# Mutating a nanobody against a DUF2093 domain

The nanobody covered a surface of short strands and neighbouring loops on a DUF2093 domain-containing protein from Hyphomicrobiales. The strands offered a mostly nonpolar patch built around two prolines, while the loops supplied serines, an arginine and a pair of acidic residues. All effects on binding described here, like the structures behind them, were computed rather than measured in a laboratory.

Target sequence: MNRFESPRSSEAVLRYLDGDYEIVKHGSFVSCAVTGAPIPLDELKYWSVARQEPYASGLISFERELEMNPELRSRKKA

Starting nanobody: DVQLQASGGGSVQAGGSLRLSCVASQNILTFDFMGWYRQVPGSQRERVALIVDDHAYPAGSVEGRFTISRDNAKNSIYLQMNNLKPEDSAVYYCRAYADEDYWGQGTQVTVSS

This is the structural model for those sequences.
Amino acid sequence: MNRFESPRSSEAVLRYLDGDYEIVKHGSFVSCAVTGAPIPLDELKYWSVARQEPYASGLISFERELEMNPELRSRKKA
Amino acid sequence: DVQLQASGGGSVQAGGSLRLSCVASQNILTFDFMGWYRQVPGSQRERVALIVDDHAYPAGSVEGRFTISRDNAKNSIYLQMNNLKPEDSAVYYCRAYADEDYWGQGTQVTVSS
């Protein structure tokens, strides 16, 4: 009964793999781990397997990787 | 058996405004999300804005200029487009998703400088 409570988003729960994902809970979109924006599943291209996080763009994914792995910023010094 | 009818396109000078409408053939509360997309010839459709449970999510390229909204009583979503630029010229499509993906026919927006 949708009028007894506020509608909830049909957010999916995915398990992210290298090159693919599995659906754990059916849904229509996921939320970007950085910005919170919805990403329709047919537009989902970027995620981290290690962090189990989806990202709205390649730039967001890249900046998140630098944030979580600061050694990448100094890679060229060695 | 969902039908989406987009309207409100037209020609406008740069700096002008347009309001697009998309009417659905069923209660829009049954969709998981709705949104507006646009396409110029030779490019893929790009997302302009999504709406989920009355929360609006404009794409960064149009943030501050375009506003998506919905009117549940009229089974409609809208795209208010302000401060239009020539690069906004495209065919605009509305989209709705609920187990299946539904697209409207599109409405042309042409912005001249």
């Amino acid at each position: 009964m949708n009028r007894f409570e506020s509608p909830r988003s049909s957010e999916a729960v995915l398990r992210y793999l290298d090159g693919d994902y599995e659906i754990v809970k059916h849904g229509s979109f996921v939320s970007c781990a950085v910005t919170g924006a919805p990403i329709p599943l047919d537009e989902l291209k970027y995620w981290s397997v290690a962090r189990q996080e989806p990202y709205a763009s390649g730039l967001i994914s890249f900046e998140r990787e630098l944030e979580m792995n600061p050694e990448l910023r100094s890679r060229k010094k060695a | 058996d969902v039908q989406l009818q987009a309207s409100g396109g037209g020609s406008v000078q740069a700096g002008g405004s347009l309001r697009l409408s998309c009417v659905a053939s069923q209660n829009i509360l049954t969709f998981d999300f709705m949104g507006w997309y646009r396409q110029v010839p030779g490019s893929q459709r790009e997302r302009v804005a999504l709406i989920v449970d009355d929360h609006a999510y404009p794409a960064g390229s149009v943030e501050g200029r375009f506003t998506i909204s919905r009117d549940n009583a009229k089974n409609s979503i809208y795209l208010q487009m302000n401060n239009l630029k020539p690069e906004d010229s495209a065919v605009y499509y509305c989209r709705a998703y609920a187990d299946e993906d539904y697209w409207g026919q599109g409405t042309q927006v042409t912005v001249s400088s």

Numbering is sequential along each chain, with no antibody scheme. In the starting model, the binder's Leu50, Val52 and Tyr57 in CDR2 lay over the nonpolar patch, joined by Phe33 from CDR1. Its Asp32 and Tyr97 met the target's Ser28, and its Tyr37, Arg47 and Arg95 engaged the acidic loop. Each variant was made from the best design so far.

## CDR2 and the strand around the target's Pro38

Y57L gave a large predicted loss. The binder's Tyr57 had rested against the target's Ala37 and Pro38, and with leucine the nanobody could not be placed reliably. Aromatic rings stack well on proline, so a smaller, branched side chain probably lacked the flat face this spot suits.

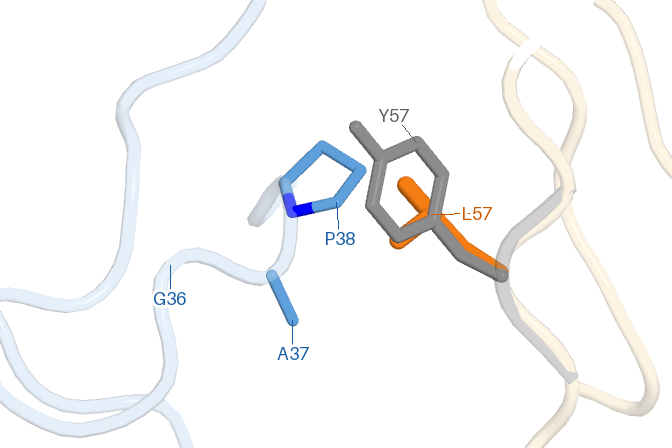
Y57L overlaid on the earlier pose, with the old side chain gray, the new one orange and the target's Gly36, Ala37 and Pro38 blue. In every panel, a dashed line is a polar contact in that particular model; the discussion ignores those that don't recur across predictions.

Y57W was predicted to improve binding and became the best design so far. Tryptophan kept the contacts with the target's Ala37 and Pro38 and also reached Gly36. Glycine leaves the backbone exposed, and the broader ring plausibly covered more of that flat stretch.

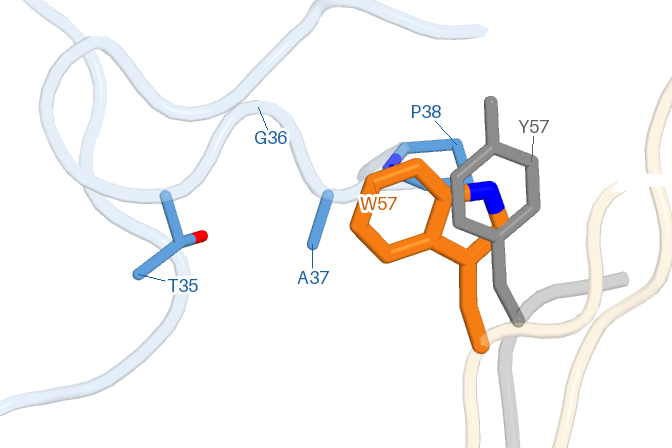
Y57W beside the target's Thr35, Gly36, Ala37 and Pro38.

## CDR1 and the serine loops

With F33V, predicted affinity decreased sharply. The binder's Phe33 had spanned the target's Ser28 and Pro40, whereas the valine variant had no dependable binding mode. Valine is also hydrophobic, but it was probably too short to fill that space.

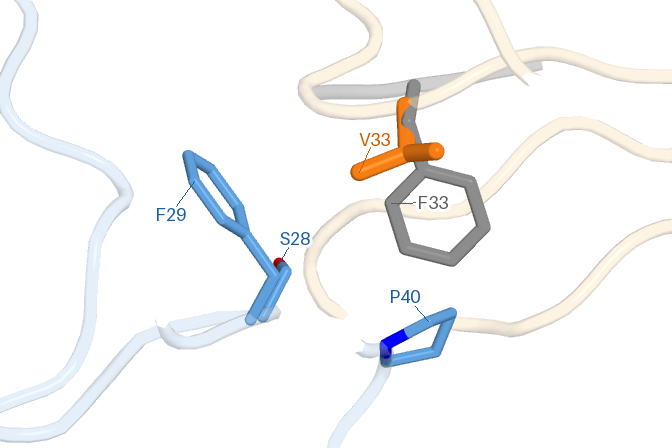
F33V near the target's Ser28, Phe29 and Pro40.

D32L was strongly disfavored by the calculation. The binder's Asp32 had sat against the target's Ser10 and Ser28, forming a hydrogen bond with the latter. Leucine left the pose uncertain, perhaps because its side chain offers serine hydroxyls no polar partner.

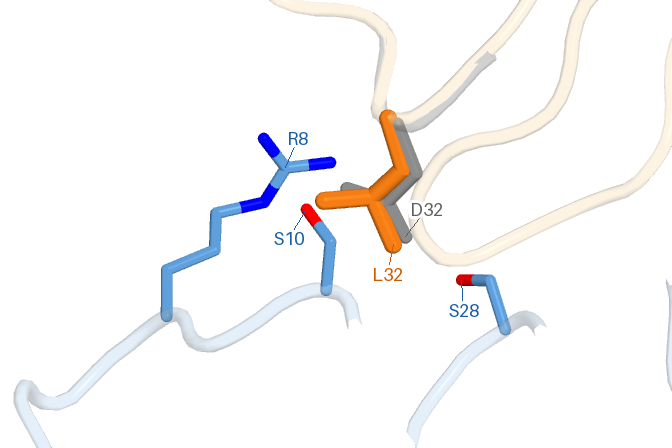
D32L on the earlier pose, with the target's Arg8, Ser10 and Ser28.

F31D+W57Y produced a predicted loss. The binder's Phe31 had only grazed the target's Arg8, and Asp31 formed a salt bridge with it, while Phe33 gained contact with the target's Phe29. However, the binder's Asp32 let go of both serines, and Tyr57 fell short of the target's Gly36. The new salt bridge apparently did not cover those costs, though F31D was never tried alone.

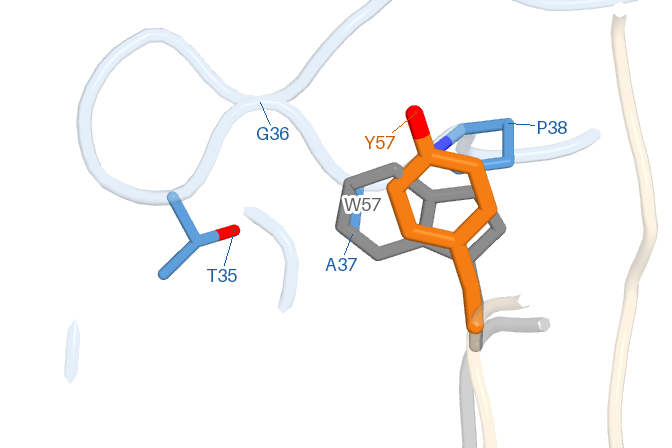
W57Y against the target's Thr35 through Pro38.

## The proline patch, CDR3 and the acidic loop

L50Q+W57F+R95A was predicted to destabilize the complex severely, and no clear arrangement emerged. The binder's Leu50 had covered the target's Pro38 and Pro40, and its Arg95 in CDR3 had formed salt bridges with Asp42 and Glu43. The variant put a polar group at the prolines, shrank the ring at 57 and removed a complementary charge. Any of these could have contributed.

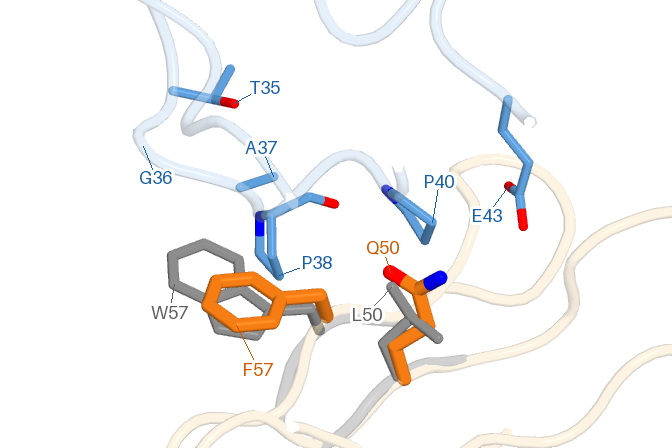
W57F and L50Q on the earlier pose, with the target's Gly36, Ala37, Pro38, Pro40 and Glu43.

D53K+Y97W brought a predicted gain, and both mutations were carried forward. Position 53 in CDR2 had no lasting target contact before or after. Trp97 in CDR3 lay against the target's Ser28 as tyrosine had, and the binder's Val52 lost contact with Phe29. These contacts do not explain the gain, and neither mutation can be credited alone.

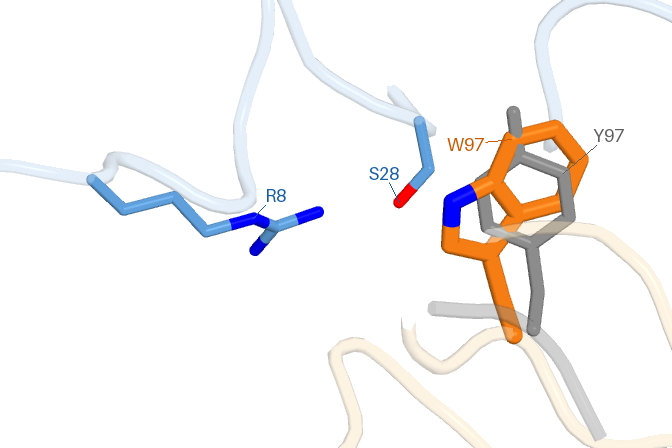
Y97W with the target's Arg8 and Ser28.

F33I+R95E was predicted to impair binding greatly, leaving no trustworthy model of the complex. Glutamate put a negative charge where the binder's Arg95 had paired with the target's Asp42 and Glu43, so repulsion is a likely cause. Isoleucine may also have been a poor substitute for the ring between the target's Ser28 and Pro40.

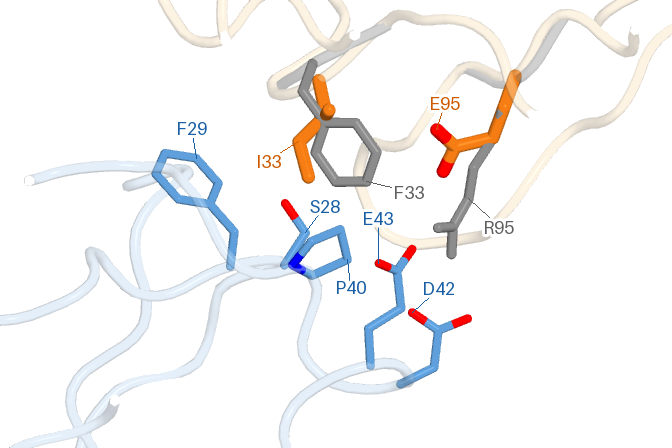
F33I and R95E on the earlier pose, with the target's Ser28, Phe29, Pro40, Asp42 and Glu43.

L29V+D99G+D101N left predicted affinity about the same and was not kept. Binder positions 29 in CDR1 and 99 in CDR3 made no consistent contact in either form. Asn101 removed a negative charge from beside the target's Asp42 but found no partner of its own.

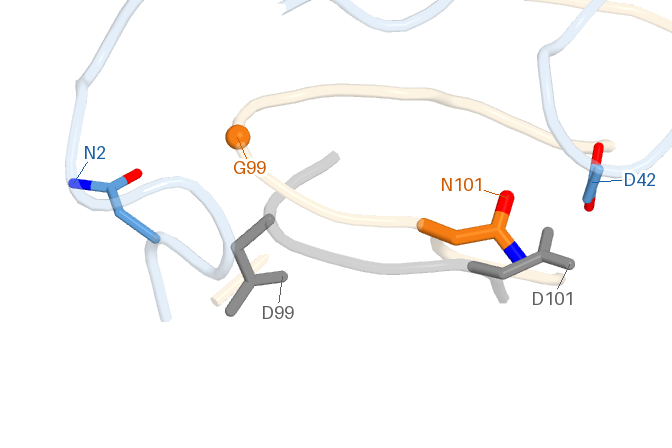
D101N and D99G with the target's Asn2 and Asp42.

L50W+A98R led to a large predicted loss, with the binder's placement unresolved. Tryptophan may have been too bulky where Leu50 had fitted over the target's Pro38 and Pro40. In CDR3, the backbone of Ala98 had formed a hydrogen bond with the target's Arg8, so arginine there could have brought like charges together. The two effects were not separated.

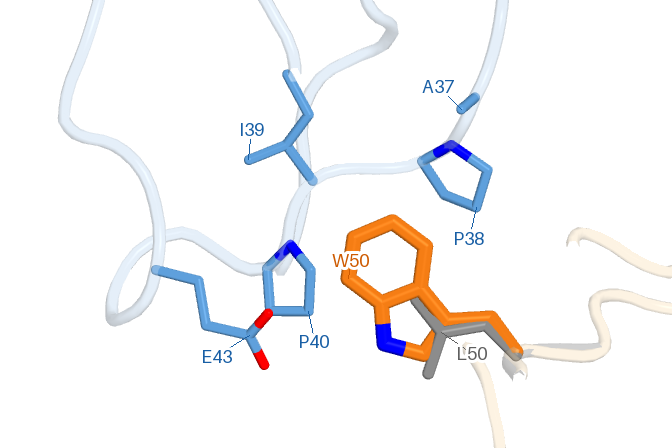
L50W on the earlier pose, facing the target's Ala37 through Pro40 and Glu43.

D101N alone was essentially neutral in the calculation, so the best design so far stayed unchanged. The binder again shed the charge near the target's Asp42, and its Val52 regained contact with Phe29. That suggests the neighbouring negative charges had cost little.

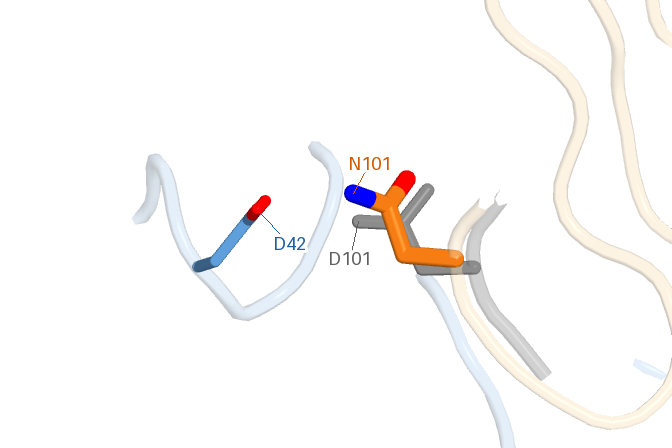
D101N next to the target's Asp42.

## The CDR loops around the target's Ser28 and Pro40

For F33I+W57F+R95K, predicted affinity decreased steeply. Ile33 touched the target's Phe29 in place of Ser28 and Pro40, Phe57 missed Gly36, and Lys95 paired with Asp42 but no longer Glu43. The binder's Asp32 traded its contacts with the target's Arg8 and Ser28 for Ser9, while Val52 picked up Phe29. Each mutation preserved broad chemical character, so shape and reach probably mattered too. Arginine's wide charged group, for example, can span two acids more readily than lysine's amine.

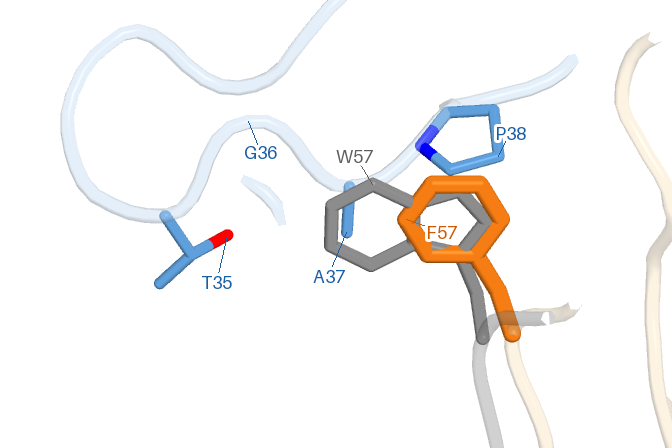
W57F alongside the target's Thr35 through Pro38.

D32I+F33G+L50I was heavily disfavored by the calculation, which settled on no convincing pose. Ile32 could not supply aspartate's salt bridge to the target's Arg8 or its hydrogen bond to Ser28. Gly33 had no side chain to lay against the target's Pro40, and Ile50 changed the shape presented to the prolines. The share of each is unknown.

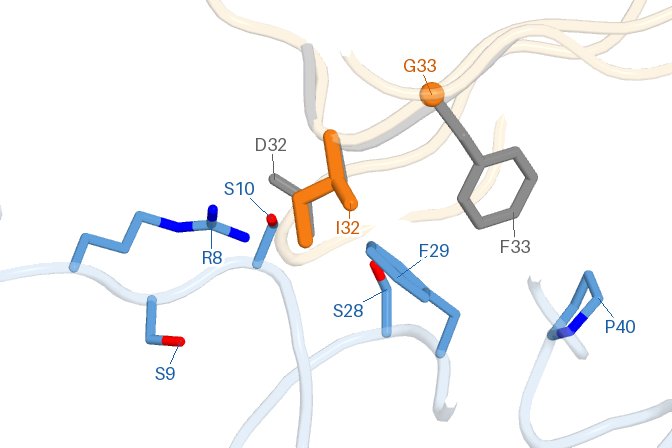
D32I and F33G on the earlier pose, with the target's Arg8, Ser10, Ser28 and Pro40.

F33W+R95S+D101S was predicted to destabilize the complex greatly, and its binding geometry was uncertain. Ser95 gave up the salt bridges to the target's Asp42 and Glu43, while Trp33 may have crowded Ser28 and Pro40. Losing the binder's charge at 101 seems a less likely cause, since D101N had been neutral.

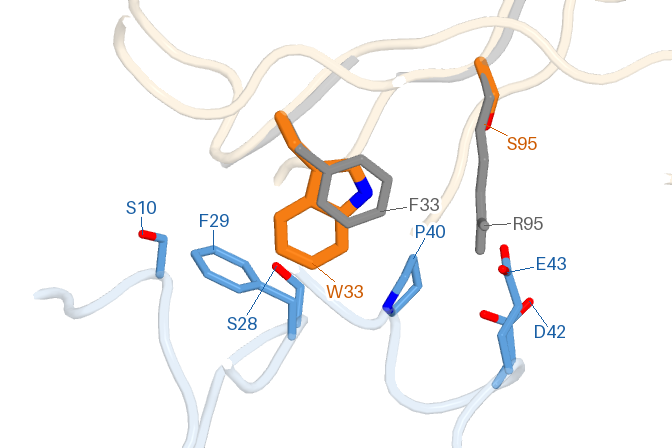
F33W and R95S on the earlier pose, with the target's Ser28, Phe29, Pro40, Asp42 and Glu43.

D32S was predicted to impair binding. Serine retained the hydrogen bond to the target's Ser28 but lost the salt bridge with Arg8 and the packing against Ser10 and Ser28. Its loss was milder than leucine's on an earlier design, suggesting that polarity does part of the job and aspartate's charge and size add to it.

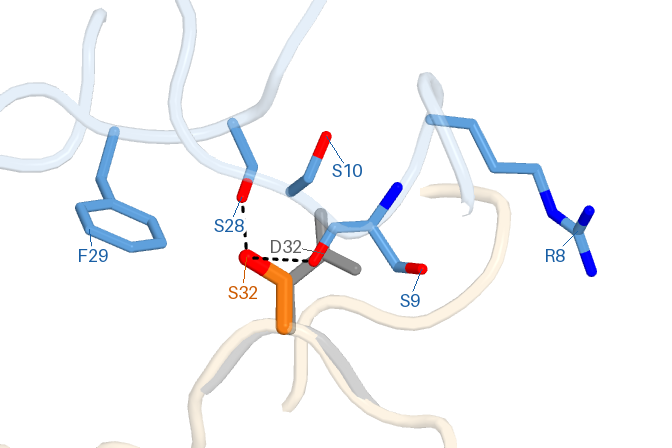
D32S among the target's Arg8, Ser9, Ser10, Ser28 and Phe29.

With F33M+H55K+D101N, predicted affinity increased, and all three mutations were kept. Met33 left the target's Ser28, held Pro40 and added Phe29 and Pro38. The binder's Val52 also regained the target's Phe29, and its Trp97 reached Pro40. Neither Lys55 in CDR2 nor Asn101 made a persistent contact. A long, flexible methionine settling into the nonpolar patch is a plausible explanation, but F33M was not isolated, and the more positive net charge may have contributed.

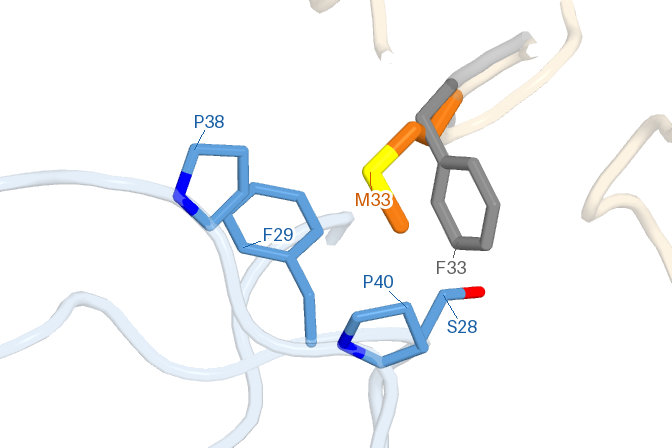
F33M with the target's Ser28, Phe29, Pro38 and Pro40.

## The whole interface

The best design overall was F33M+D53K+H55K+Y57W+Y97W+D101N, a large predicted gain over the start, with a confidently modelled interface.

Final nanobody: DVQLQASGGGSVQAGGSLRLSCVASQNILTFDMMGWYRQVPGSQRERVALIVKDKAWPAGSVEGRFTISRDNAKNSIYLQMNNLKPEDSAVYYCRAWADENYWGQGTQVTVSS

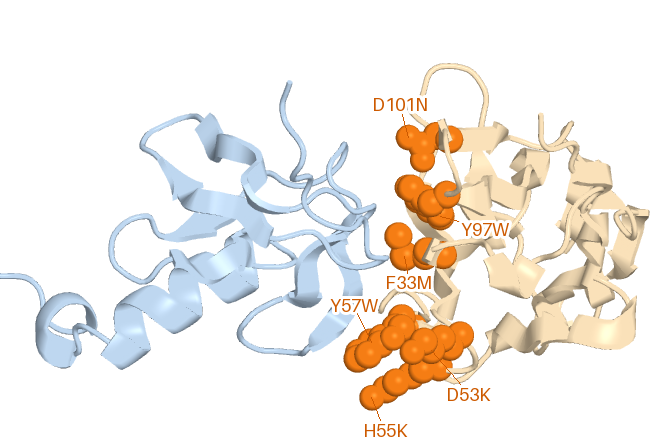
The final complex, with the target pale blue, the binder pale orange and side chains that differ from the start as orange spheres.

The predictions favored nonpolar coverage of the target's prolines, bordered by matching charges. On the binder, that meant a broad aromatic ring at 57, preferably tryptophan, and a hydrophobic side chain with reach at 33, either methionine or phenylalanine. Leu50, Val52 and Trp97 completed the cover, although their individual contributions were not tested.

At the borders, the calculation favored aspartate at binder position 32, facing the target's Arg8 and serines. It also favored designs that kept Arg95 opposite the target's Asp42 and Glu43, with the framework residues Tyr37 and Arg47, never mutated, also holding Glu43.

The clearest things to avoid were leucine at 57, valine at 33 and the loss of aspartate at 32. Every variant that replaced Leu50 or Arg95 also showed a large predicted loss, though always alongside other mutations.